The target is an Hpt (histidine phosphotransfer) domain-containing protein from Pseudomonadota, and the sequence used here may be just one domain of it. Its binding site is mostly helical, with a hydrophobic patch beside a stretch of glycine and serines, and charged residues around the edge.

Target sequence: MNNEVLAPMMLNIKRQEMQDRGGVNWLIDLFISELPNYLKELELAIDINDNEELYLAAHKFKGSCSSLGADDLVATCKQLENLAKEEDLAKAAQIIEEIPKKIELLIAAMKQDKIDHPE

Starting minibinder, 63 residues: MTERAREFAKKAEERAGVGSTAVMFLIEDGKFEEAADEFNKILPDEPEMQEEFDKLVEELKNQ

Modelled complex:
Amino acid sequence: MNNEVLAPMMLNIKRQEMQDRGGVNWLIDLFISELPNYLKELELAIDINDNEELYLAAHKFKGSCSSLGADDLVATCKQLENLAKEEDLAKAAQIIEEIPKKIELLIAAMKQDKIDHPE
Amino acid sequence: MTERAREFAKKAEERAGVGSTAVMFLIEDGKFEEAADEFNKILPDEPEMQEEFDKLVEELKNQ
Repeated sequence: MNNEVLAPMMLNIKRQEMQDRGGVNWLIDLFISELPNYLKELELAIDINDNEELYLAAHKFKGSCSSLGADDLVATCKQLENLAKEEDLAKAAQIIEEIPKKIELLIAAMKQDKIDHPE
Repeated sequence: MTERAREFAKKAEERAGVGSTAVMFLIEDGKFEEAADEFNKILPDEPEMQEEFDKLVEELKNQ
């Protein structure tokens, strides 16, 4: 199914909810700054061959992506959670190789969203 | 913010990263329905965290 790189309706709702905190652009910036660490955690789990560590890293990344409407990466993280439970780290590593490009696209979409919604 | 709220926030950040920040701000602002919706989005299928969230919200509603 088609999962959005960034769901703009989700961010608009969150902007309304976070109005008393000055909107969400600061949270988007924080999320972008953490993306390299989320990727490194996934890669570490593969490097040490640890299914539980992979599950925890994917679950954490999924939670952050869900909060900001990054639906394509949410789906990818769900796939990684399932592969960790199935103990298929070889397939998980293949999926993780796709994540840097997905992150690149997400960052571009988020930067455009901030331009479209100055706070 | 009580010590219980701080401990919950630490656990939530460990489990959902940046996603926990919106939950905690919604709680602090008294927007408990919105906080529950956000919590269920970022930490689905976590019954111990759900119990702790419910206890924290109950406590704050009774202040």

The binder meets this site with the end of helix 1, helices 2 and 3, and adjoining loops. Every gain, loss or lack of change described here is a computed estimate rather than a measurement, as is every structure. Each design is made from, and compared with, the best one so far, called the parent.

## Design 1

What do Val18Tyr and Glu28Gln, both in binder helix 2, do?

Predicted binding is much weaker. In the parent, Val18 nestles against target Leu27, Leu30, Phe31 and Glu34, while Glu28 forms a salt bridge with target Arg21. The variant cannot be placed reliably, but tyrosine may crowd the valine's space, and glutamine lacks the charge for that bridge.

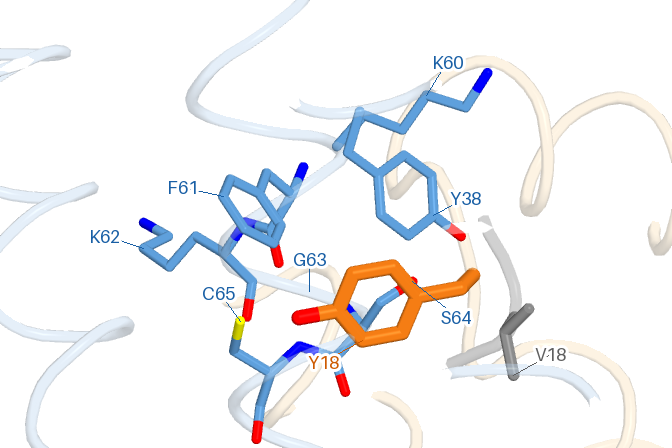
Val18Tyr on the parent's pose near target Tyr38 and Lys60 to Cys65, with the old side chain gray, the new one orange and target residues blue. Dashes in these pictures mark polar contacts in a single prediction; the text counts only contacts that most of the models share.

## Design 2

How does the binder respond to Gly19Ala with Glu34Gln?

The pair is expected to reduce affinity sharply. Gly19, in helix 2, hydrogen-bonds through its backbone to target Ser64, and binder Glu34, in helix 3, rests against target Glu17. No dependable complex emerges. Where a backbone approaches so closely, even an added methyl group might not fit.

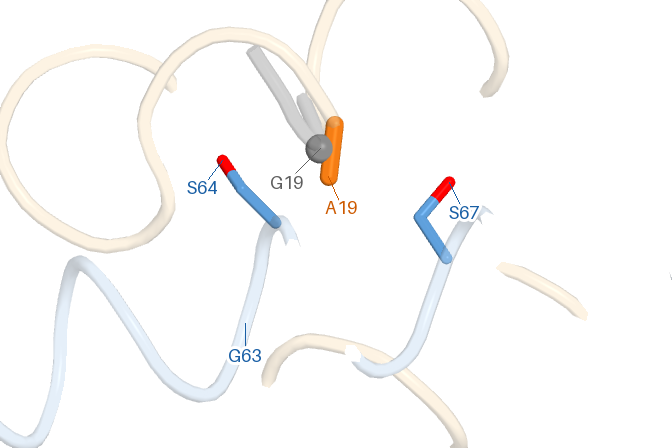
Gly19Ala beside target Gly63, Ser64 and Ser67.

## Design 3

What if helix 2 takes Ala22Ser and Phe25Val?

This design is far inferior by the score. The binder sits differently: Phe25 lies against target Met18, Arg21 and Trp26, whereas Val25 meets target Leu27 and Ser67. Position 22 makes only glancing contact in either arrangement. Serine and valine both favor helices less than the residues they replace, which might contribute to the shift.

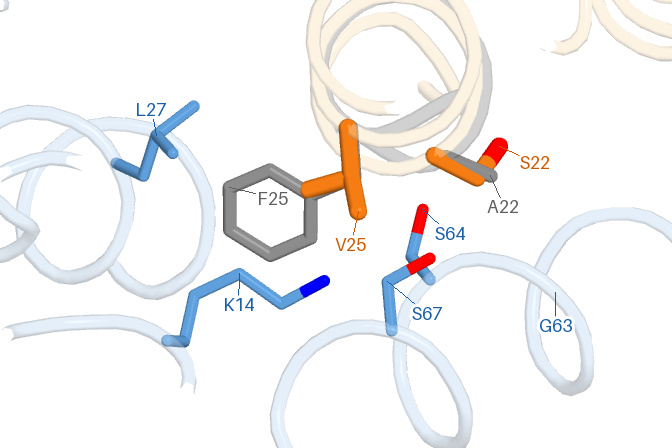
Phe25Val and Ala22Ser, with the parent laid onto the new pose, near target Lys14, Leu27, Ser64 and Ser67.

## Design 4

What happens when Gly19Ala is paired with Glu34Arg?

Predicted affinity is much lower, and the binding mode is uncertain. Arginine at binder position 34 could in principle attract target Glu17, but no benefit shows. The mutation shared with Design 2 casts suspicion on alanine beside target Ser64, although both designs also give up binder Glu34.

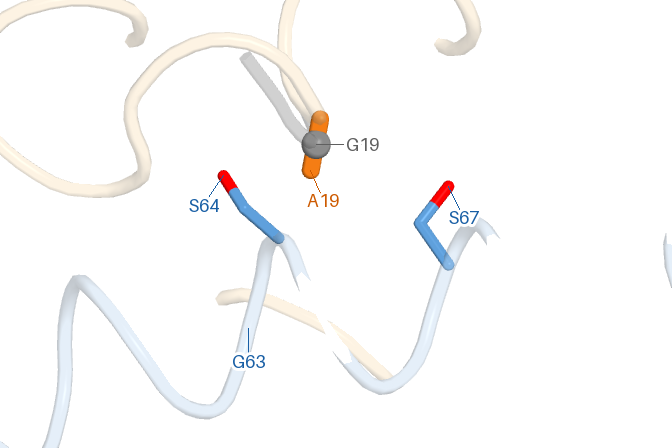
Gly19Ala with target Gly63, Ser64 and Ser67.

## Design 5

What comes of Glu38Asp in helix 3 and Glu46Arg in the following loop?

The combination is computed to be highly unfavorable. The parent's Glu38 forms a salt bridge with target Lys14 and a hydrogen bond with target Ser67, while Glu46 touches and hydrogen-bonds to target His59. With no trustworthy model of the variant, one can only infer that aspartate reaches too short or that arginine suits the histidine poorly.

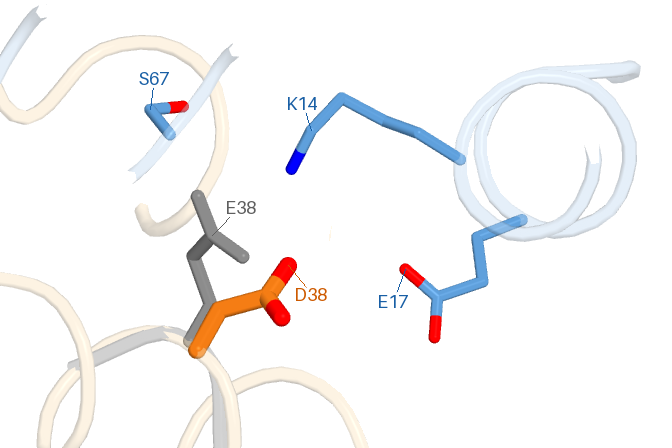
Glu38Asp on the parent's pose near target Lys14, Glu17 and Ser67.

## Design 6

How do Ala22Glu and Glu38Arg fare?

Predicted binding is far weaker, with no clear placement of the binder. Arginine would set a positive charge against target Lys14, replacing attraction with repulsion. Binder Ala22 only grazes target Lys14, Leu27 and Ser67, but its surroundings may not accommodate a longer, charged side chain.

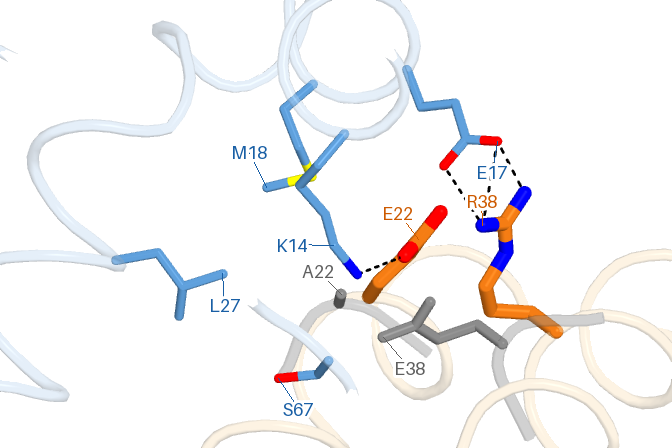
Glu38Arg and Ala22Glu among target Lys14, Glu17, Met18, Leu27 and Ser67.

## Design 7

And if Glu38Arg comes with Arg15His in helix 1?

The result is greatly inferior by the score, and its geometry is unresolved. Binder Arg15 merely brushes target His59 and Lys60, so losing the salt bridge from Glu38 to target Lys14 seems the likelier cause. Neither mutation is tested alone, however.

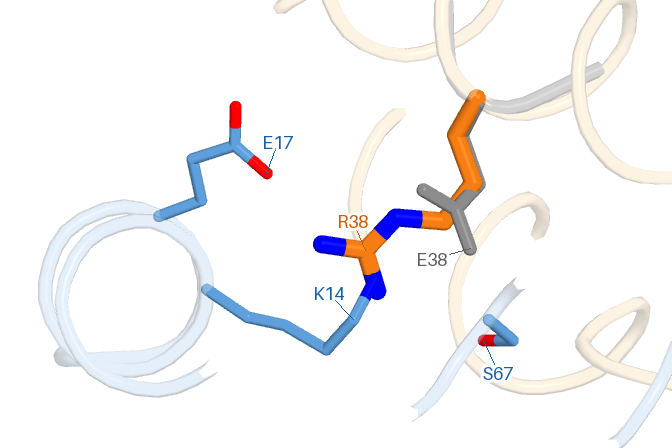
Glu38Arg on the parent's pose beside target Lys14, Glu17 and Ser67.

## Design 8

What is the effect of Gly19Asp plus Ile42Val?

They are expected to reduce affinity greatly. In the parent, Ile42 of helix 3 covers target Gly63 and Ser67, close to where Gly19 meets target Ser64. The variant has no reliable docked structure. Aspartate could crowd this tight approach, while the shorter valine could leave a gap.

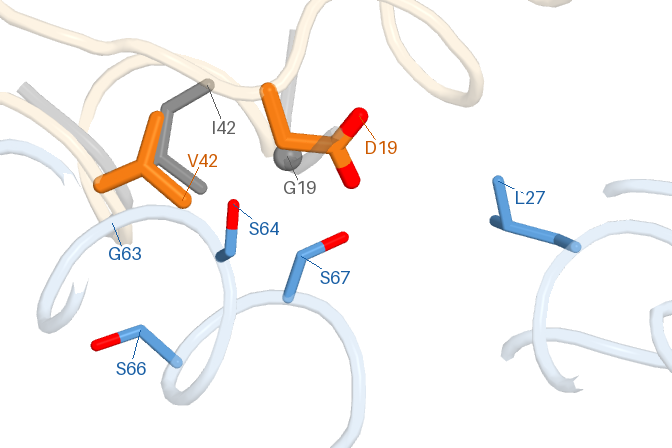
Gly19Asp and Ile42Val on the parent's pose near target Leu27, Gly63, Ser64 and Ser67.

## Design 9

Where do Arg15Gln and Thr21Ile lead?

Predicted binding is stronger, and this design becomes the parent. Ile21, in helix 2, lies against target Trp26 and Leu27 just as threonine does, and Gln15 keeps the faint contact with target His59 and Lys60. Since the partners are unchanged, contacts alone do not explain the gain. A larger, wholly nonpolar side chain plausibly suits the tryptophan and leucine better, though Gln15 may contribute too.

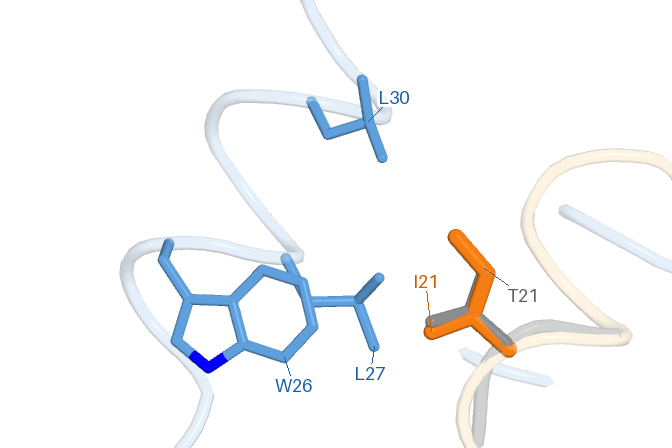
Thr21Ile beside target Trp26, Leu27 and Leu30.

## Design 10

With Gln15 and Ile21 in place, what do Glu28Leu and Glu34Asn do?

Predicted affinity is far lower, and the complex cannot be modelled with confidence. Leucine cannot reproduce the salt bridge from Glu28 to target Arg21. Asparagine, shorter than binder Glu34, may also fail to reach target Glu17.

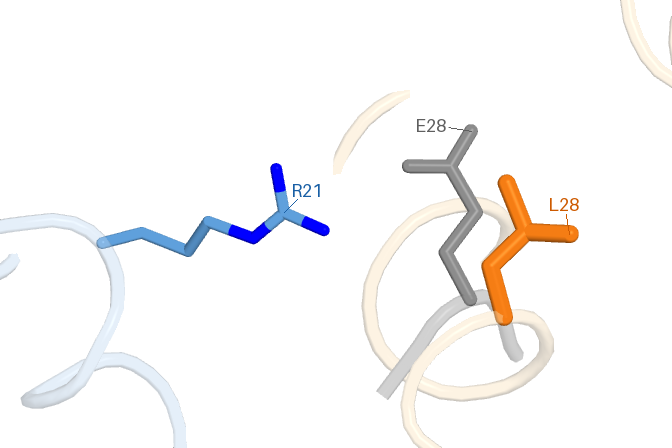
Glu28Leu on the parent's pose next to target Arg21.

## Design 11

How does Gly17Pro with Asp29Gln compare?

It is computed to be strongly unfavorable, with no settled binding mode. Gly17, in the loop before helix 2, skims target Tyr38, Lys60 and Ser64, and rigid proline may distort that turn. Neutralizing Asp29 in helix 2 would relieve a like-charge encounter with target Asp20 but forfeit a salt bridge with target Arg21.

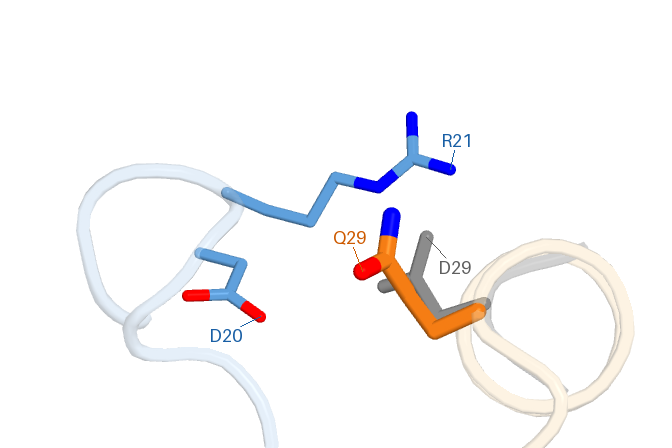
Asp29Gln on the parent's pose near target Asp20 and Arg21.

## Design 12

What follows from Val18Ala and Phe25Tyr?

Predicted binding is much weaker. Ala18 keeps the backbone hydrogen bonds to target Tyr38 and Ser64 and still touches Leu30, but loses target Leu27, Phe31 and Glu34. Tyr25 retains the phenylalanine's partners, and binder Leu26 gains contact with target Met18. The lost packing at position 18 is the most apparent explanation, although a cost from the tyrosine hydroxyl cannot be excluded.

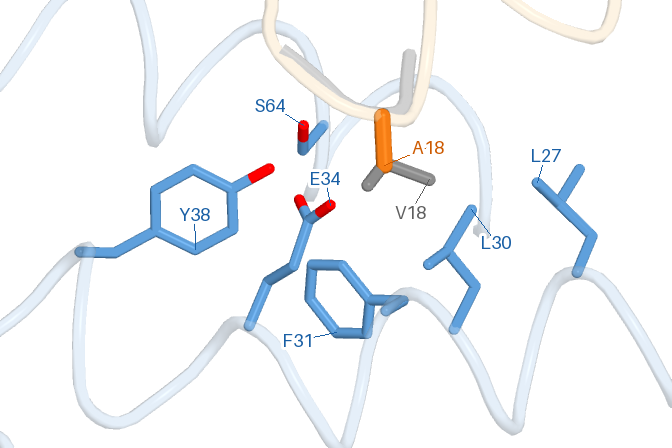
Val18Ala among target Leu27, Leu30, Phe31, Glu34, Tyr38 and Ser64.

## Design 13

What if helix 1 carries Glu13Ile and Ala16Leu?

The design is far inferior by the score, and its position on the target is unclear. The parent's Ala16 sits against target Gly63 and makes a backbone-to-backbone hydrogen bond with target Ser64, so leucine might push the chains apart. Binder Glu13 has only marginal contact with target Lys60.

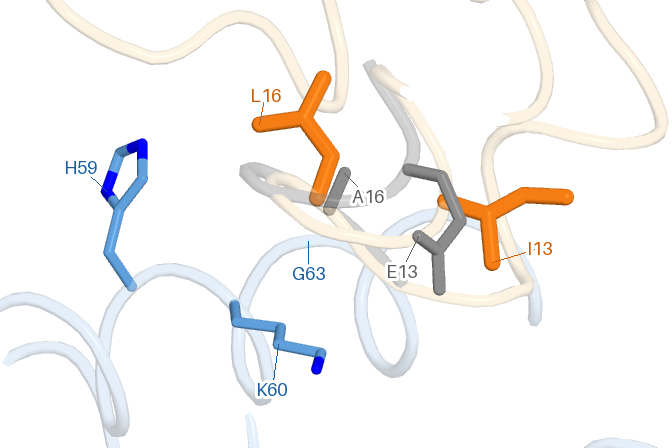
Ala16Leu and Glu13Ile near target His59, Lys60 and Gly63.

## Design 14

What do two tyrosines, Gly17Tyr and Leu26Tyr, bring?

They are expected to reduce affinity substantially, and no convincing complex results. Both original residues touch the target only lightly, Gly17 from the loop and Leu26 from helix 2 near target Glu17. As with proline, the loop may need a backbone shape that glycine adopts most easily.

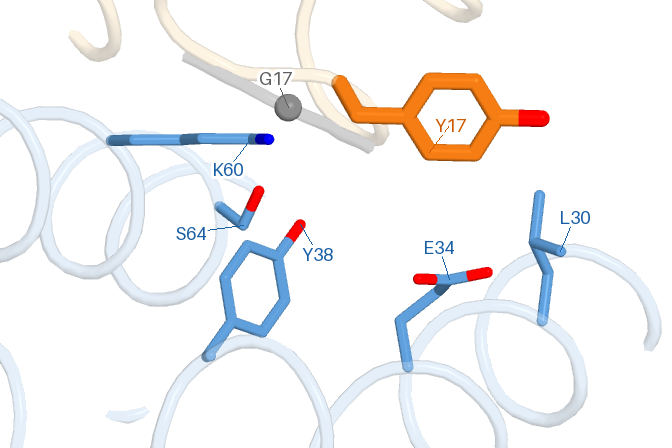
Gly17Tyr with target Leu30, Glu34, Tyr38, Lys60 and Ser64.

## Design 15

How do Glu13Tyr and Phe25Asn turn out?

Predicted affinity is much lower, with no reliable structure to inspect. Asparagine is polar and a poor helix former, so it may be ill suited to the spot where Phe25 meets target Met18, Arg21 and Trp26. The role of binder Tyr13, at the periphery near target Lys60, is unknown.

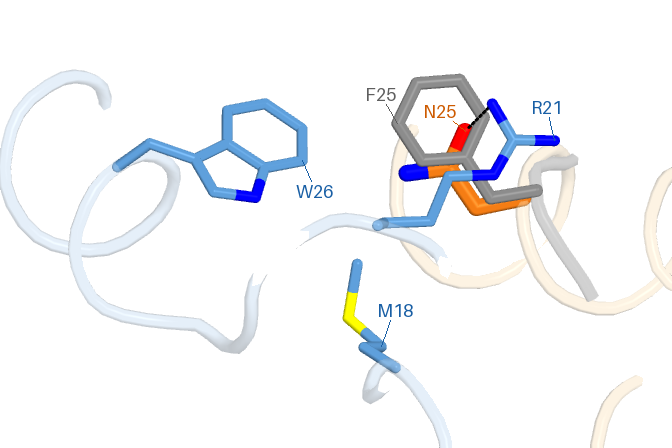
Phe25Asn beside target Met18, Arg21 and Trp26.

## Design 16

What about Gln15Tyr together with Glu38Gln?

The pair is computed to be very unfavorable, leaving the binder's placement in doubt. Gln38 has glutamate's reach and could still hydrogen-bond to target Ser67, but cannot form a salt bridge with target Lys14. This suggests that charge matters here, though bulky Tyr15 near target His59 and Lys60 could also interfere.

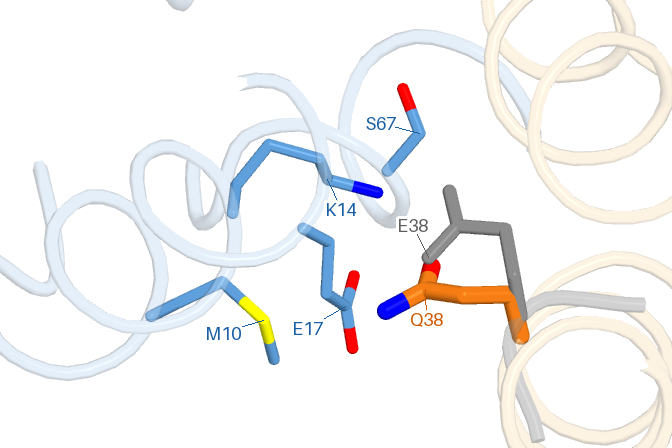
Glu38Gln near target Met10, Lys14, Glu17 and Ser67.

## Design 17

What results from Glu13Asp and Phe25Glu?

Predicted binding is far weaker, and the modelled arrangement is unreliable. Glu25 might pair with target Arg21, but would also bring a charge against nonpolar target Met18 and Trp26. Asp13 may destabilize binder helix 1, even though that position scarcely reaches the target.

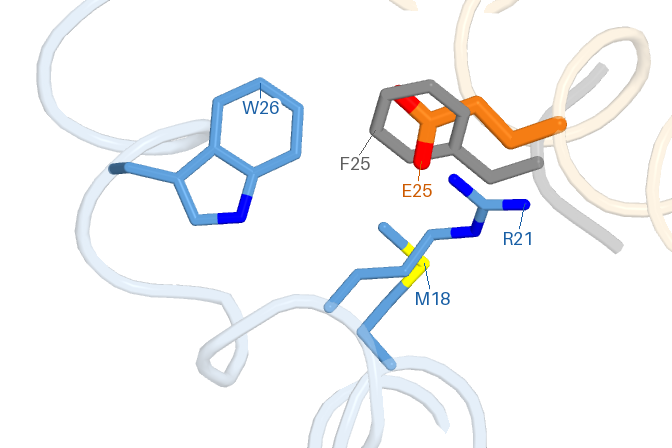
Phe25Glu with target Met18, Arg21 and Trp26.

## Design 18

How does the binder fare with Phe25Ala and Lys41Arg?

These mutations are expected to enhance affinity, and both are kept. Ala25 still contacts target Met18, Arg21 and Trp26, and adds a backbone hydrogen bond to Arg21. In helix 3, Arg41 behaves like the lysine, resting on target Met10 and Ser66 near the like charge of Lys14.

Elsewhere, binder Ile21, Leu26 and Glu38 gain packing against target Leu30, Met18 and Ser67, respectively. Binder Asp29 is no longer close to target Asp20, and Gly19 loses its hydrogen bond to target Ser64. Small, helix-favoring alanine may let helix 2 settle more snugly, but its effect cannot be separated from the arginine's.

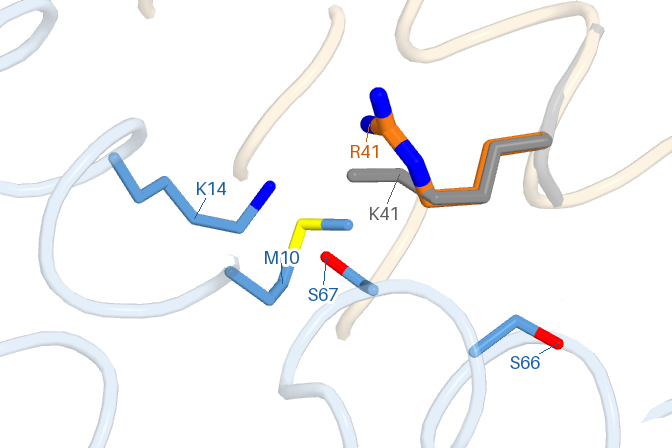
Lys41Arg beside target Met10, Lys14, Ser66 and Ser67.

## What the predictions favor

Design 18 is the best overall, carrying Arg15Gln, Thr21Ile, Phe25Ala and Lys41Arg. Its interface is modelled with confidence, and its predicted binding is far stronger than the starting design's.

Final sequence: MTERAREFAKKAEEQAGVGSIAVMALIEDGKFEEAADEFNRILPDEPEMQEEFDKLVEELKNQ

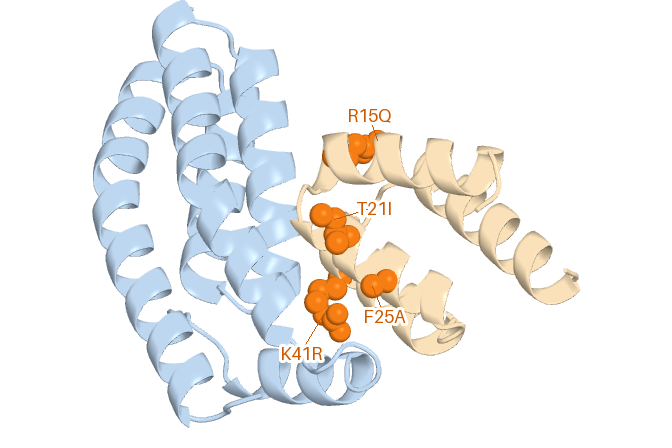
The whole final complex, with the target pale blue, the binder pale orange and side chains that differ from the start as orange spheres.

Because mutations come in pairs, preferences at single positions remain inferences. The predictions favor a nonpolar face on binder helix 2: Val18 against target Leu27, Leu30 and Phe31, Ile21 against target Trp26, Leu27 and Leu30, and Ala25 and Leu26 against target Met18. Position 18 appears to need a medium-sized side chain. Position 25 needs no aromatic ring, though designs with valine, tyrosine, asparagine or glutamate there fare poorly.

Near target Gly63 and Ser64, they favor small binder residues, Ala16, Gly17 and Gly19, with Ile42 packing alongside and Arg41 over target Met10 and Ser66. Around the edge they favor complementary charges: binder Glu38 for target Lys14, Glu28 and Asp29 for target Arg21, and Lys31 for target Asp20. The changes to avoid are adding bulk where the backbones meet, putting polar groups on the hydrophobic patch, and shortening, neutralizing or reversing the acidic side chains that form salt bridges.